The target, a putative nuclease of a predicted bacterial toxin-antitoxin system: MKFLIDECLSPDLVLVAQQVGHEAHHLVRIGKAGWKDWNVLRYVADGDFVLVTNNASDFRRLYAVQPLHAGLVIIIPNVGRVVQRQLFKAALDQLAELGEPVNQVLEIDLVGDEVTIGVYDLPVET

The starting binder, a 124-residue nanobody: EVQLVESGGGLVQPGGSLRLSCAASGFTFSDSDMSWVRQAPGKGLEWIGRIYTGGFTRNNPSLKSLVTISRDNSKNTLYLQMNSLRAEDTATYYCAKDKMGGRPTSLPEGYDYWGQGTTVTVSS

The predicted pose of the binder on its target:
């Protein structure tokens, strides 16, 4: 899979994805720092990237109207880079079982010391 | 030489509790994600859960949070706490070192090294 890591998340997540054989890029490292959300959305659509973000509310709305997308991973809690790496590892574990998350969203959260992952379709099937 | 040695298995009554330990050597334990896996007699492997290097866990949802995985990096030891044990929890319990890279949890090839196992029997 190909991942694009949002600028609000650590660049270390690129290394986490690469360790399992995925392609990954961070917005800052590819010179796209400060892009608005619609620019990010266009870039991920053009390149078939799975977007990885901490910004749940904005991207839930944007992806709700995308008829086709390569997938969205949301790291829910505001945590430091070490914990972000661990949560993203857990997301990659889930993706290894699910396959490519076409029109799906993975939301990764913490309940105490336990990582929880919710998977759902977006846009919602009607 | 990598070694994983489980201990703490045995006979326990239904409703009882048990804590398993896994002593690790021959690799940098603090840099490794670790799992507990069990195999009931005549059944396939069942992943119990994983603990990441930072101490967060991801558990098999079907075990209903009856298990708690912990680690002590200063002792190179992985732990499994099991509560409210039932006859269906009778199995050989294995400690395993996860491969780097998030392999599927139910497949033996997802792990670099395995322990020999410790047997837990839940019976009246």
């Amino acid at each position: 899979m190909k991942f694009l890591i949002d600028e609000c998340l650590s660049p270390d997540l690129v290394l986490v994805a690469q360790q399992v054989g995925h392609e990954a890029h961070h917005l800052v490292r590819i010179g796209k720092a400060g892009w608005k959300d619609w620019n990010v959305l266009r870039y991920v659509a053009d390149g078939d990237f799975v977007l990885v973000t901490n910004n749940a509310s904005d991207f839930r709305r944007l992806y709700a109207v995308q008829p086709l997308h390569a997938g969205l991973v949301i790291i829910i809690p505001n945590v430091g880079r070490v914990v972000q790496r661990q949560l993203f590892k857990a997301a990659l574990d889930q993706l290894a079982e699910l396959g490519e998350p076409v029109n799906q969203v993975l939301e990764i959260d913490l309940v105490g010391d336990e990582v929880t992952i919710g998977v759902y379709d977006l846009p919602v099937e009607t | 030489e990598v070694q994983l040695v489980e201990s703490g298995g045995g006979l326990v009554q239904p409703g009882g509790s048990l804590r398993l330990s896994c002593a690790a050597s021959g690799f940098t334990f603090s840099d490794s994600d670790m799992s507990w896996v069990r195999q009931a007699p005549g059944k396939g492997l069942e992943w119990i859960g994983r603990i990441y290097t930072g101490g967060f866990t991801r558990n098999n949802p079907s075990l209903k949070s009856l298990v708690t995985i912990s680690r002590d990096n200063s002792k190179n030891t992985l732990y499994l706490q099991m509560n409210s044990l039932r006859a269906e929890d009778t199995a050989t319990y294995y400690c395993a070192k996860d491969k780097m890279g998030g392999r599927p949890t139910s497949l033996p090839e997802g792990y670099d090294y395995w322990g020999q196992g410790t047997t837990v029997t839940v019976s009246s």

The site spans a helical surface of the target, from Val83 to Glu97 with Gln19 and Val20 alongside, and the strands and loop from Leu110 to Ile117. Binder Asp33 (CDR1) and Arg50 (CDR2) form salt bridges with target Lys89 and Asp93. CDR2 also reaches the strand region, where binder Thr57 pairs backbone to backbone with target Asp113 and Val115, while CDR3 meets target Gln19, Ala96 and Glu97. Numbering is sequential along each chain, not by an antibody scheme.

Each mutant is built on the best design so far, called the baseline, and compared with it. All structures, gains, losses and neutral effects are computational estimates, not measurements.

The first mutant carries Gly54→Tyr in CDR2, where the glycine grazes target Gln86. The swap lowers predicted affinity. The mutant cannot be placed reliably on the target, so the cause is uncertain, but the loop may need glycine's backbone freedom here.

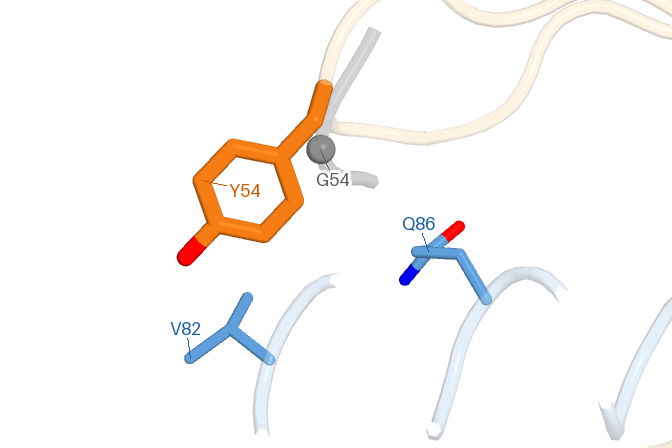
Gly54→Tyr near target Val82 and Gln86, with the old residue in gray, the new side chain in orange and target residues in blue. Throughout, dashed lines are the polar contacts of just the one model drawn; the text goes by what most predictions agree on, which may be fewer bonds.

Phe56→Ser replaces a CDR2 ring that rests against target Val83, Gln86, Leu110 and Asp113. With this swap, the complex is expected to be far less stable. No dependable pose emerges. A small polar side chain probably leaves this partly hydrophobic patch uncovered.

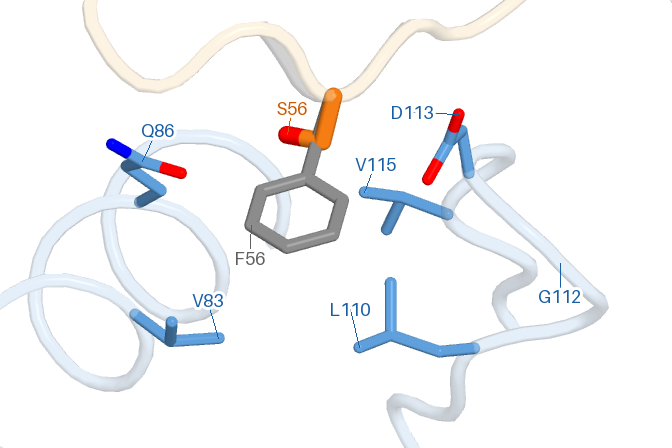
Phe56→Ser, laid onto the baseline pose, with target Val83, Gln86, Leu110 and Asp113.

Asp33→Ser/Arg50→Tyr changes the salt-bridge partners of target Lys89 and Asp93. Computed against the baseline, the pair is strongly negative for binding, and the binder's position becomes uncertain. Loss of charge complementarity is a plausible cause, though neither swap is tested alone.

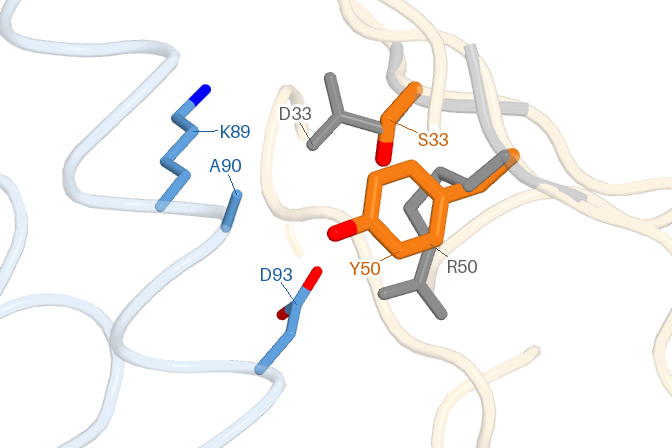
Asp33→Ser/Arg50→Tyr, laid onto the baseline pose, with target Lys89, Ala90 and Asp93.

Tyr52→Leu/Thr53→Lys alters adjacent CDR2 residues. The tyrosine lies against target Lys89 and Ala90 and hydrogen-bonds to Asp93, while the threonine only brushes target Gln86. After these swaps, the binder is predicted to bind far more loosely, with no well-defined pose. Leucine lacks tyrosine's hydroxyl, and lysine may bring an unfavorable positive charge near target Lys89, but the two effects cannot be separated.

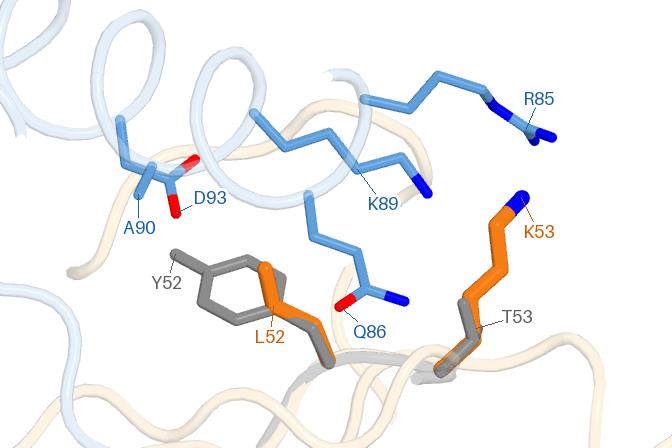
Tyr52→Leu/Thr53→Lys, laid onto the baseline pose, with target Gln86, Lys89, Ala90 and Asp93.

Phe56→Thr puts a β-branched residue in place of the ring that contacts target Val83, Gln86, Leu110 and Asp113. This sharply lowers predicted affinity and leaves the binding geometry unresolved. Like serine, threonine is probably too short and polar to span the space between helix and strand.

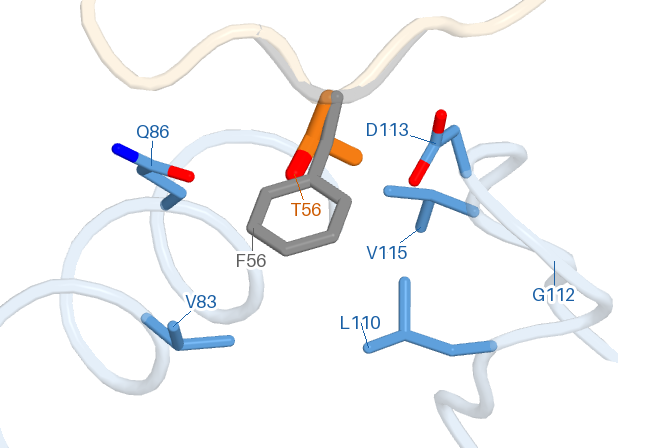
Phe56→Thr, laid onto the baseline pose, with target Val83, Gln86, Leu110 and Val115.

Gly101→Met adds a side chain in CDR3, where the glycine skims target Gln19 and Val20. The modelled complex is about as stable as before, and the swap is not kept. The methionine does lean on target Val20, but that contact apparently adds little.

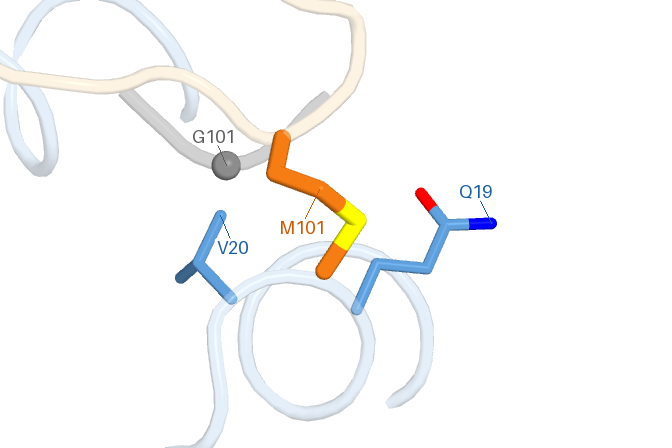
Gly101→Met beside target Gln19 and Val20.

Gly54→Asp introduces a negative charge at the glycine that lightly touches target Gln86. Relative to the baseline, the computed effect on binding is strongly negative. No trustworthy pose is available to explain it, though a constrained loop or a poorly solvated carboxylate could contribute.

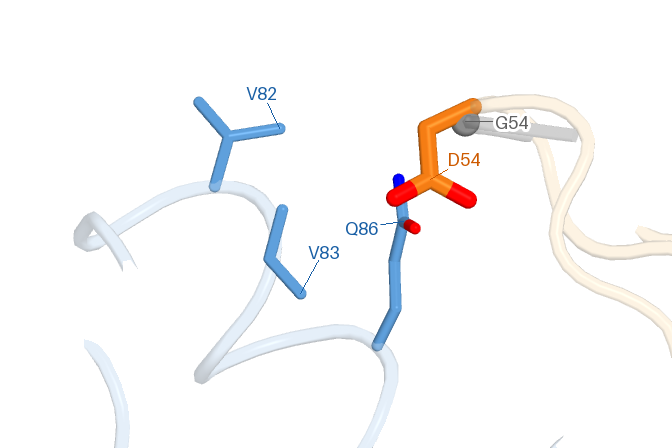
Gly54→Asp, laid onto the baseline pose, with target Val82, Val83 and Gln86.

Gly54→His places an imidazole ring at the same spot beside target Gln86. The binder is then expected to bind much more loosely, again without a reliable pose. Three different side chains all fare worse than glycine, and the largest, tyrosine, does the least harm. This suggests a backbone preference more than a simple size limit.

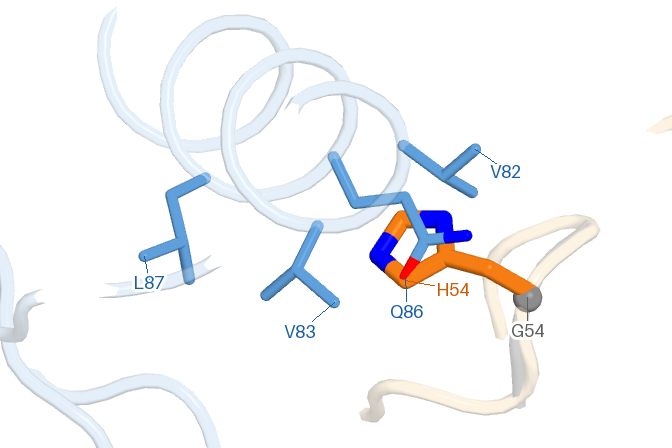
Gly54→His, laid onto the baseline pose, with target Val82, Val83, Gln86 and Leu87.

Phe56→Leu substitutes an aliphatic side chain for the ring against target Val83, Gln86, Leu110 and Asp113. The swap greatly raises predicted affinity, and this mutant becomes the baseline. Leucine trades target Val83 for Val115 and keeps the other contacts, while the backbones of binder Gly55 and Leu56 gain hydrogen bonds to target Gln86. In CDR3, Arg103 now meets target Ala96, and Pro104 meets target Asp93. Leucine seems to supply the hydrophobic bulk that serine and threonine lack, in a shape that lets the loop settle closer than phenylalanine does.

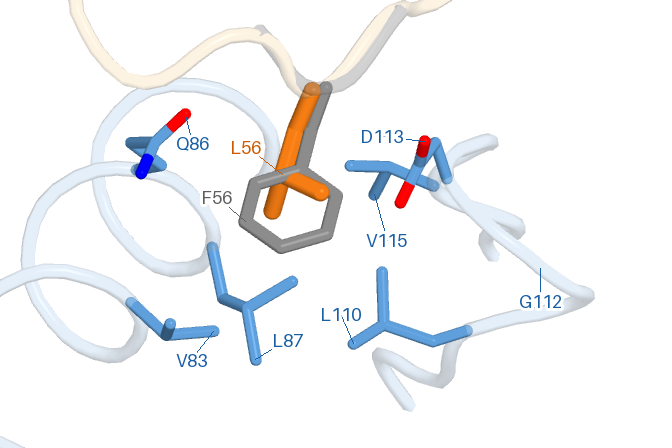
Phe56→Leu among target Val83, Gln86, Leu110, Asp113 and Val115.

Asn59→Tyr enlarges a CDR2 residue in marginal contact with target Glu114. With tyrosine there, predicted stability is about the same, and the baseline stands. The ring lies against target Glu114, which also gains a salt bridge from binder Lys64, but binder Gly55 loses its bond to target Gln86 and CDR3 contacts shift. The gains and losses may cancel.

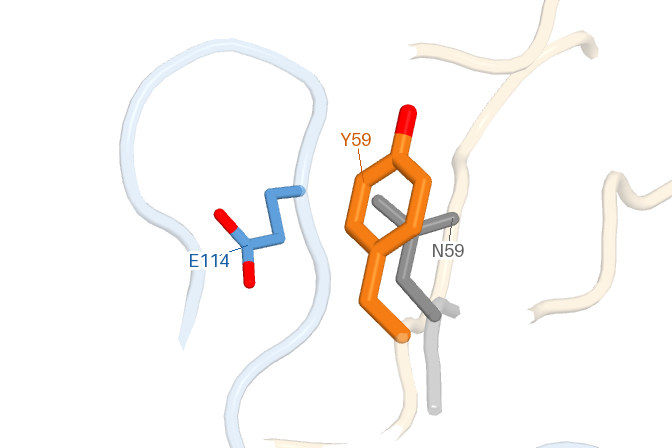
Asn59→Tyr beside target Glu114.

Thr105→Tyr changes a CDR3 residue that hydrogen-bonds to target Glu97 in the starting design but has no consistent partner in the baseline. The computed outcome is positive for binding, and the swap is carried forward. Tyrosine packs against target Glu97 and forms a backbone hydrogen bond with it. Elsewhere, binder Arg50, Leu56 and Met100 add packing against target Asp93, Leu87 and Gln19, respectively. The broad ring may steady CDR3 on the helix.

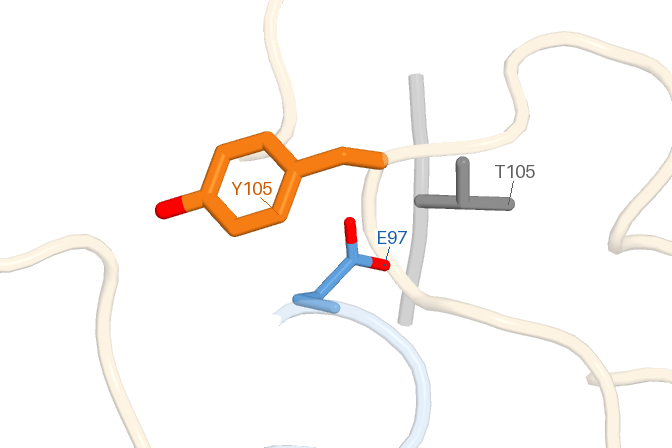
Thr105→Tyr beside target Glu97.

Met100→Gly/Pro104→Gly removes CDR3 side chains that rest on target Gln19 and Asp93, respectively. After both swaps, the binder is predicted to bind tighter and becomes the baseline. Gly100 has no persistent contact, while the Gly104 backbone hydrogen-bonds to target Asp93. Binder Arg58 gains contacts with target Val115, and Asn59 with target Glu114, although others lapse, including the bond from binder Arg103 to target Ala96. A more flexible loop may present its backbone better, but neither swap can be credited alone.

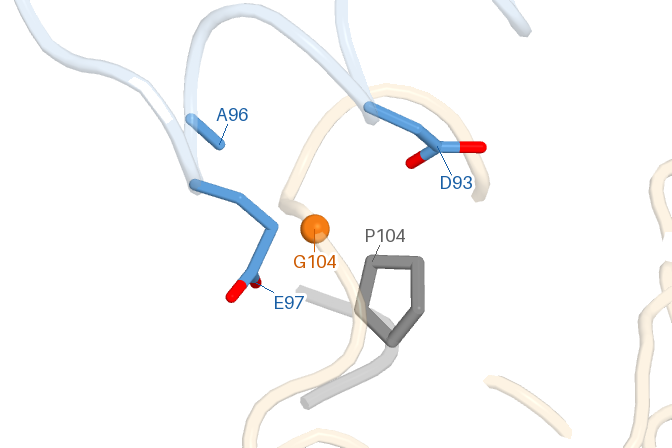
Pro104→Gly, with the old binder laid onto the new pose, near target Asp93, Ala96 and Glu97.

Gly104→Phe puts a ring on the residue whose backbone bonds to target Asp93. Predicted affinity falls steeply. The phenylalanine contacts target Ala96 instead, and in CDR2, Leu56 loses target Leu87 and Arg58 loses target Val115. Since glycine also features in the gain over proline, a compact, flexible residue here may help seat the whole interface.

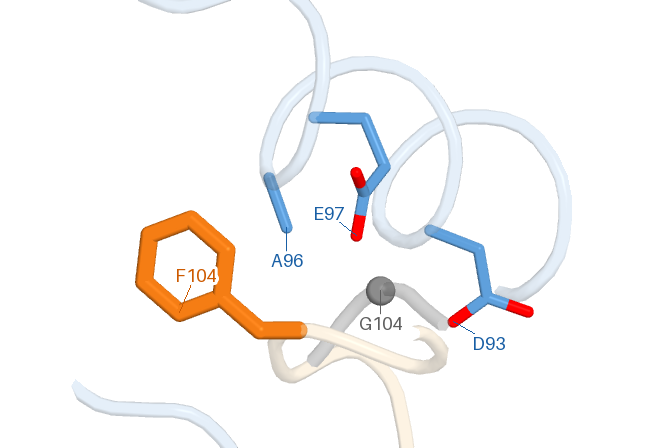
Gly104→Phe near target Asp93, Ala96 and Glu97.

Arg58→Val shortens a CDR2 side chain that hydrogen-bonds to target Gln94 and the Val115 backbone and lies along target Val115 and Ile117. With valine, the complex is expected to be less stable. Of those contacts only the Val115 packing survives, and binder Tyr52 and Gly55 lose contacts with target Gln86. Valine probably lacks the reach and polar tip to link helix and strand.

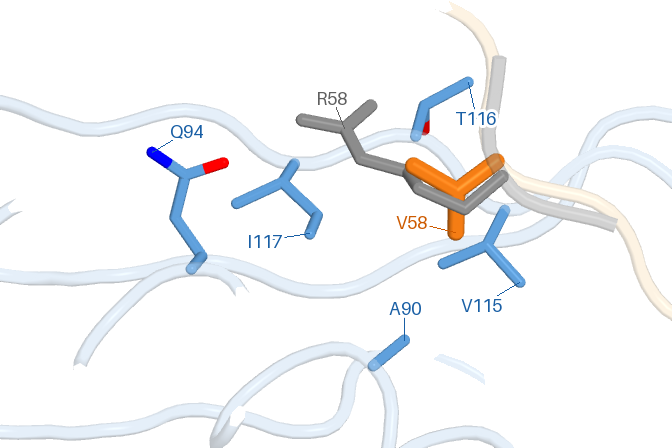
Arg58→Val with target Gln94, Val115 and Ile117.

Leu56→Phe/Tyr105→Thr restores two starting residues. The leucine touches target Gln86, Leu87, Leu110, Asp113 and Val115, and the tyrosine touches target Asp93 and Glu97. Against the baseline, the computed result is strongly negative for binding. Phenylalanine regains target Val83 but loses Leu87 and Val115, and the backbone bonds from binder positions 54 to 56 to target Gln86 disappear. Threonine hydrogen-bonds to target Glu97 without the ring's packing. The earlier single swaps suggest that both changes contribute.

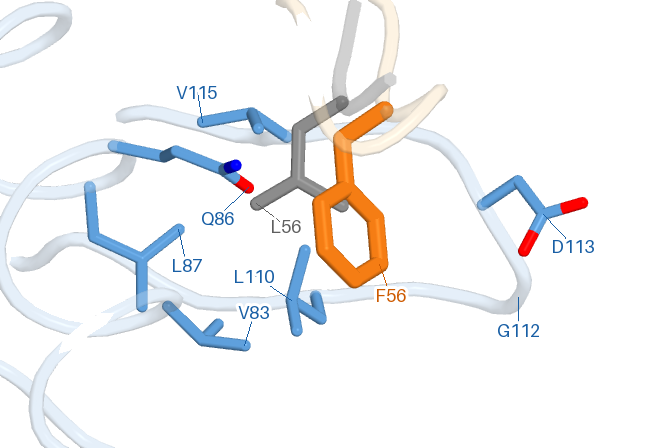
Leu56→Phe among target Val83, Gln86, Leu87, Leu110 and Val115.

Arg103→Phe replaces a CDR3 residue that hydrogen-bonds to the target Gln19 backbone, rests on target Val20 and bonds through its own backbone to target Asp93. The mutant is predicted to bind about as before and is not kept. Phenylalanine only grazes target Ala96 and Glu97, and binder Gly102 and Gly104 lose their bonds to target Asp93. The contacts do not explain why this costs so little.

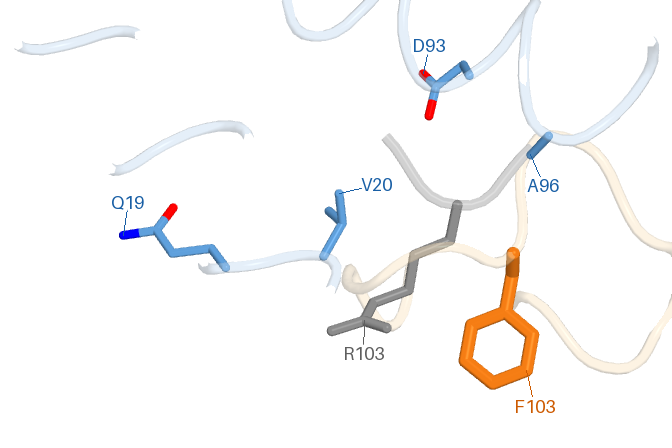
Arg103→Phe with target Gln19, Val20, Asp93 and Ala96.

Gly102→Phe/Ser106→Arg enlarges two CDR3 residues: a glycine whose backbone bonds to target Asp93 and a serine that just reaches target Glu97. Together the swaps greatly lower predicted affinity. Arginine packs against target Glu97 and forms a salt bridge with it, but phenylalanine makes only glancing contacts, and CDR2 loses interactions with target Gln86, Leu87 and Val115. Added bulk may displace the binder, though either swap could be responsible.

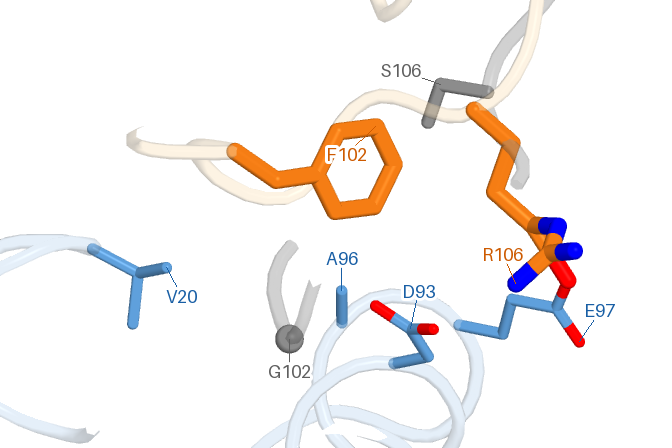
Gly102→Phe/Ser106→Arg, with the old binder laid onto the new pose, near target Val20, Asp93, Ala96 and Glu97.

The best design overall carries Phe56→Leu/Met100→Gly/Pro104→Gly/Thr105→Tyr. It is predicted to bind far better than the starting binder, and its interface is modelled with confidence.

Its sequence: EVQLVESGGGLVQPGGSLRLSCAASGFTFSDSDMSWVRQAPGKGLEWIGRIYTGGLTRNNPSLKSLVTISRDNSKNTLYLQMNSLRAEDTATYYCAKDKGGGRGYSLPEGYDYWGQGTTVTVSS

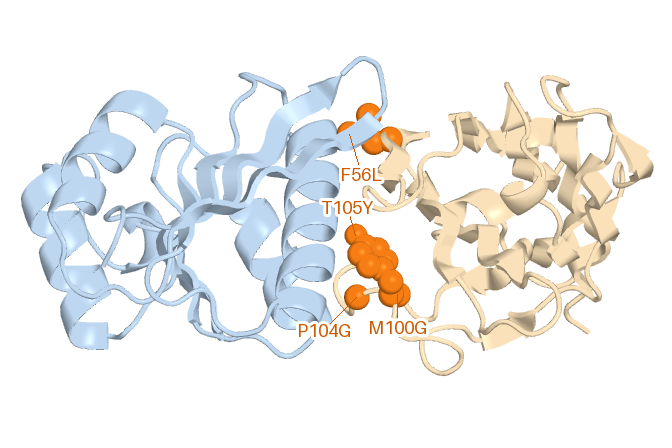
The whole final complex, with the target in pale blue, the binder in pale orange and the side chains that differ from the start as orange spheres.

The predictions favor a binder whose CDR2 ties the target's helical surface to its strands. Binder position 56 does best with leucine, a medium-sized hydrophobic residue that fits among target Leu87, Leu110 and Val115 while the backbone at binder positions 54 to 56 bonds to target Gln86. Binder Thr57 pairs with the target backbone, and the long, polar Arg58 reaches both target Gln94 and Val115. Binder Asp33, Arg50 and Tyr52 supply complementary charges and a hydrogen-bonding ring for target Lys89 and Asp93, although their importance is inferred only from double swaps.

In CDR3, the predictions favor tyrosine at position 105 against target Glu97 and a glycine-rich loop over target Asp93. The swaps tried at binder positions 59, 101 and 103 make little difference, so a contact gained or lost need not change predicted binding. The changes to avoid in the binder are a side chain at 54, phenylalanine or a small polar residue at 56, valine at 58, a bulky ring at 104, and the paired swaps that remove the charges at 33 and 50, replace Tyr52 and Thr53, or enlarge 102 and 106.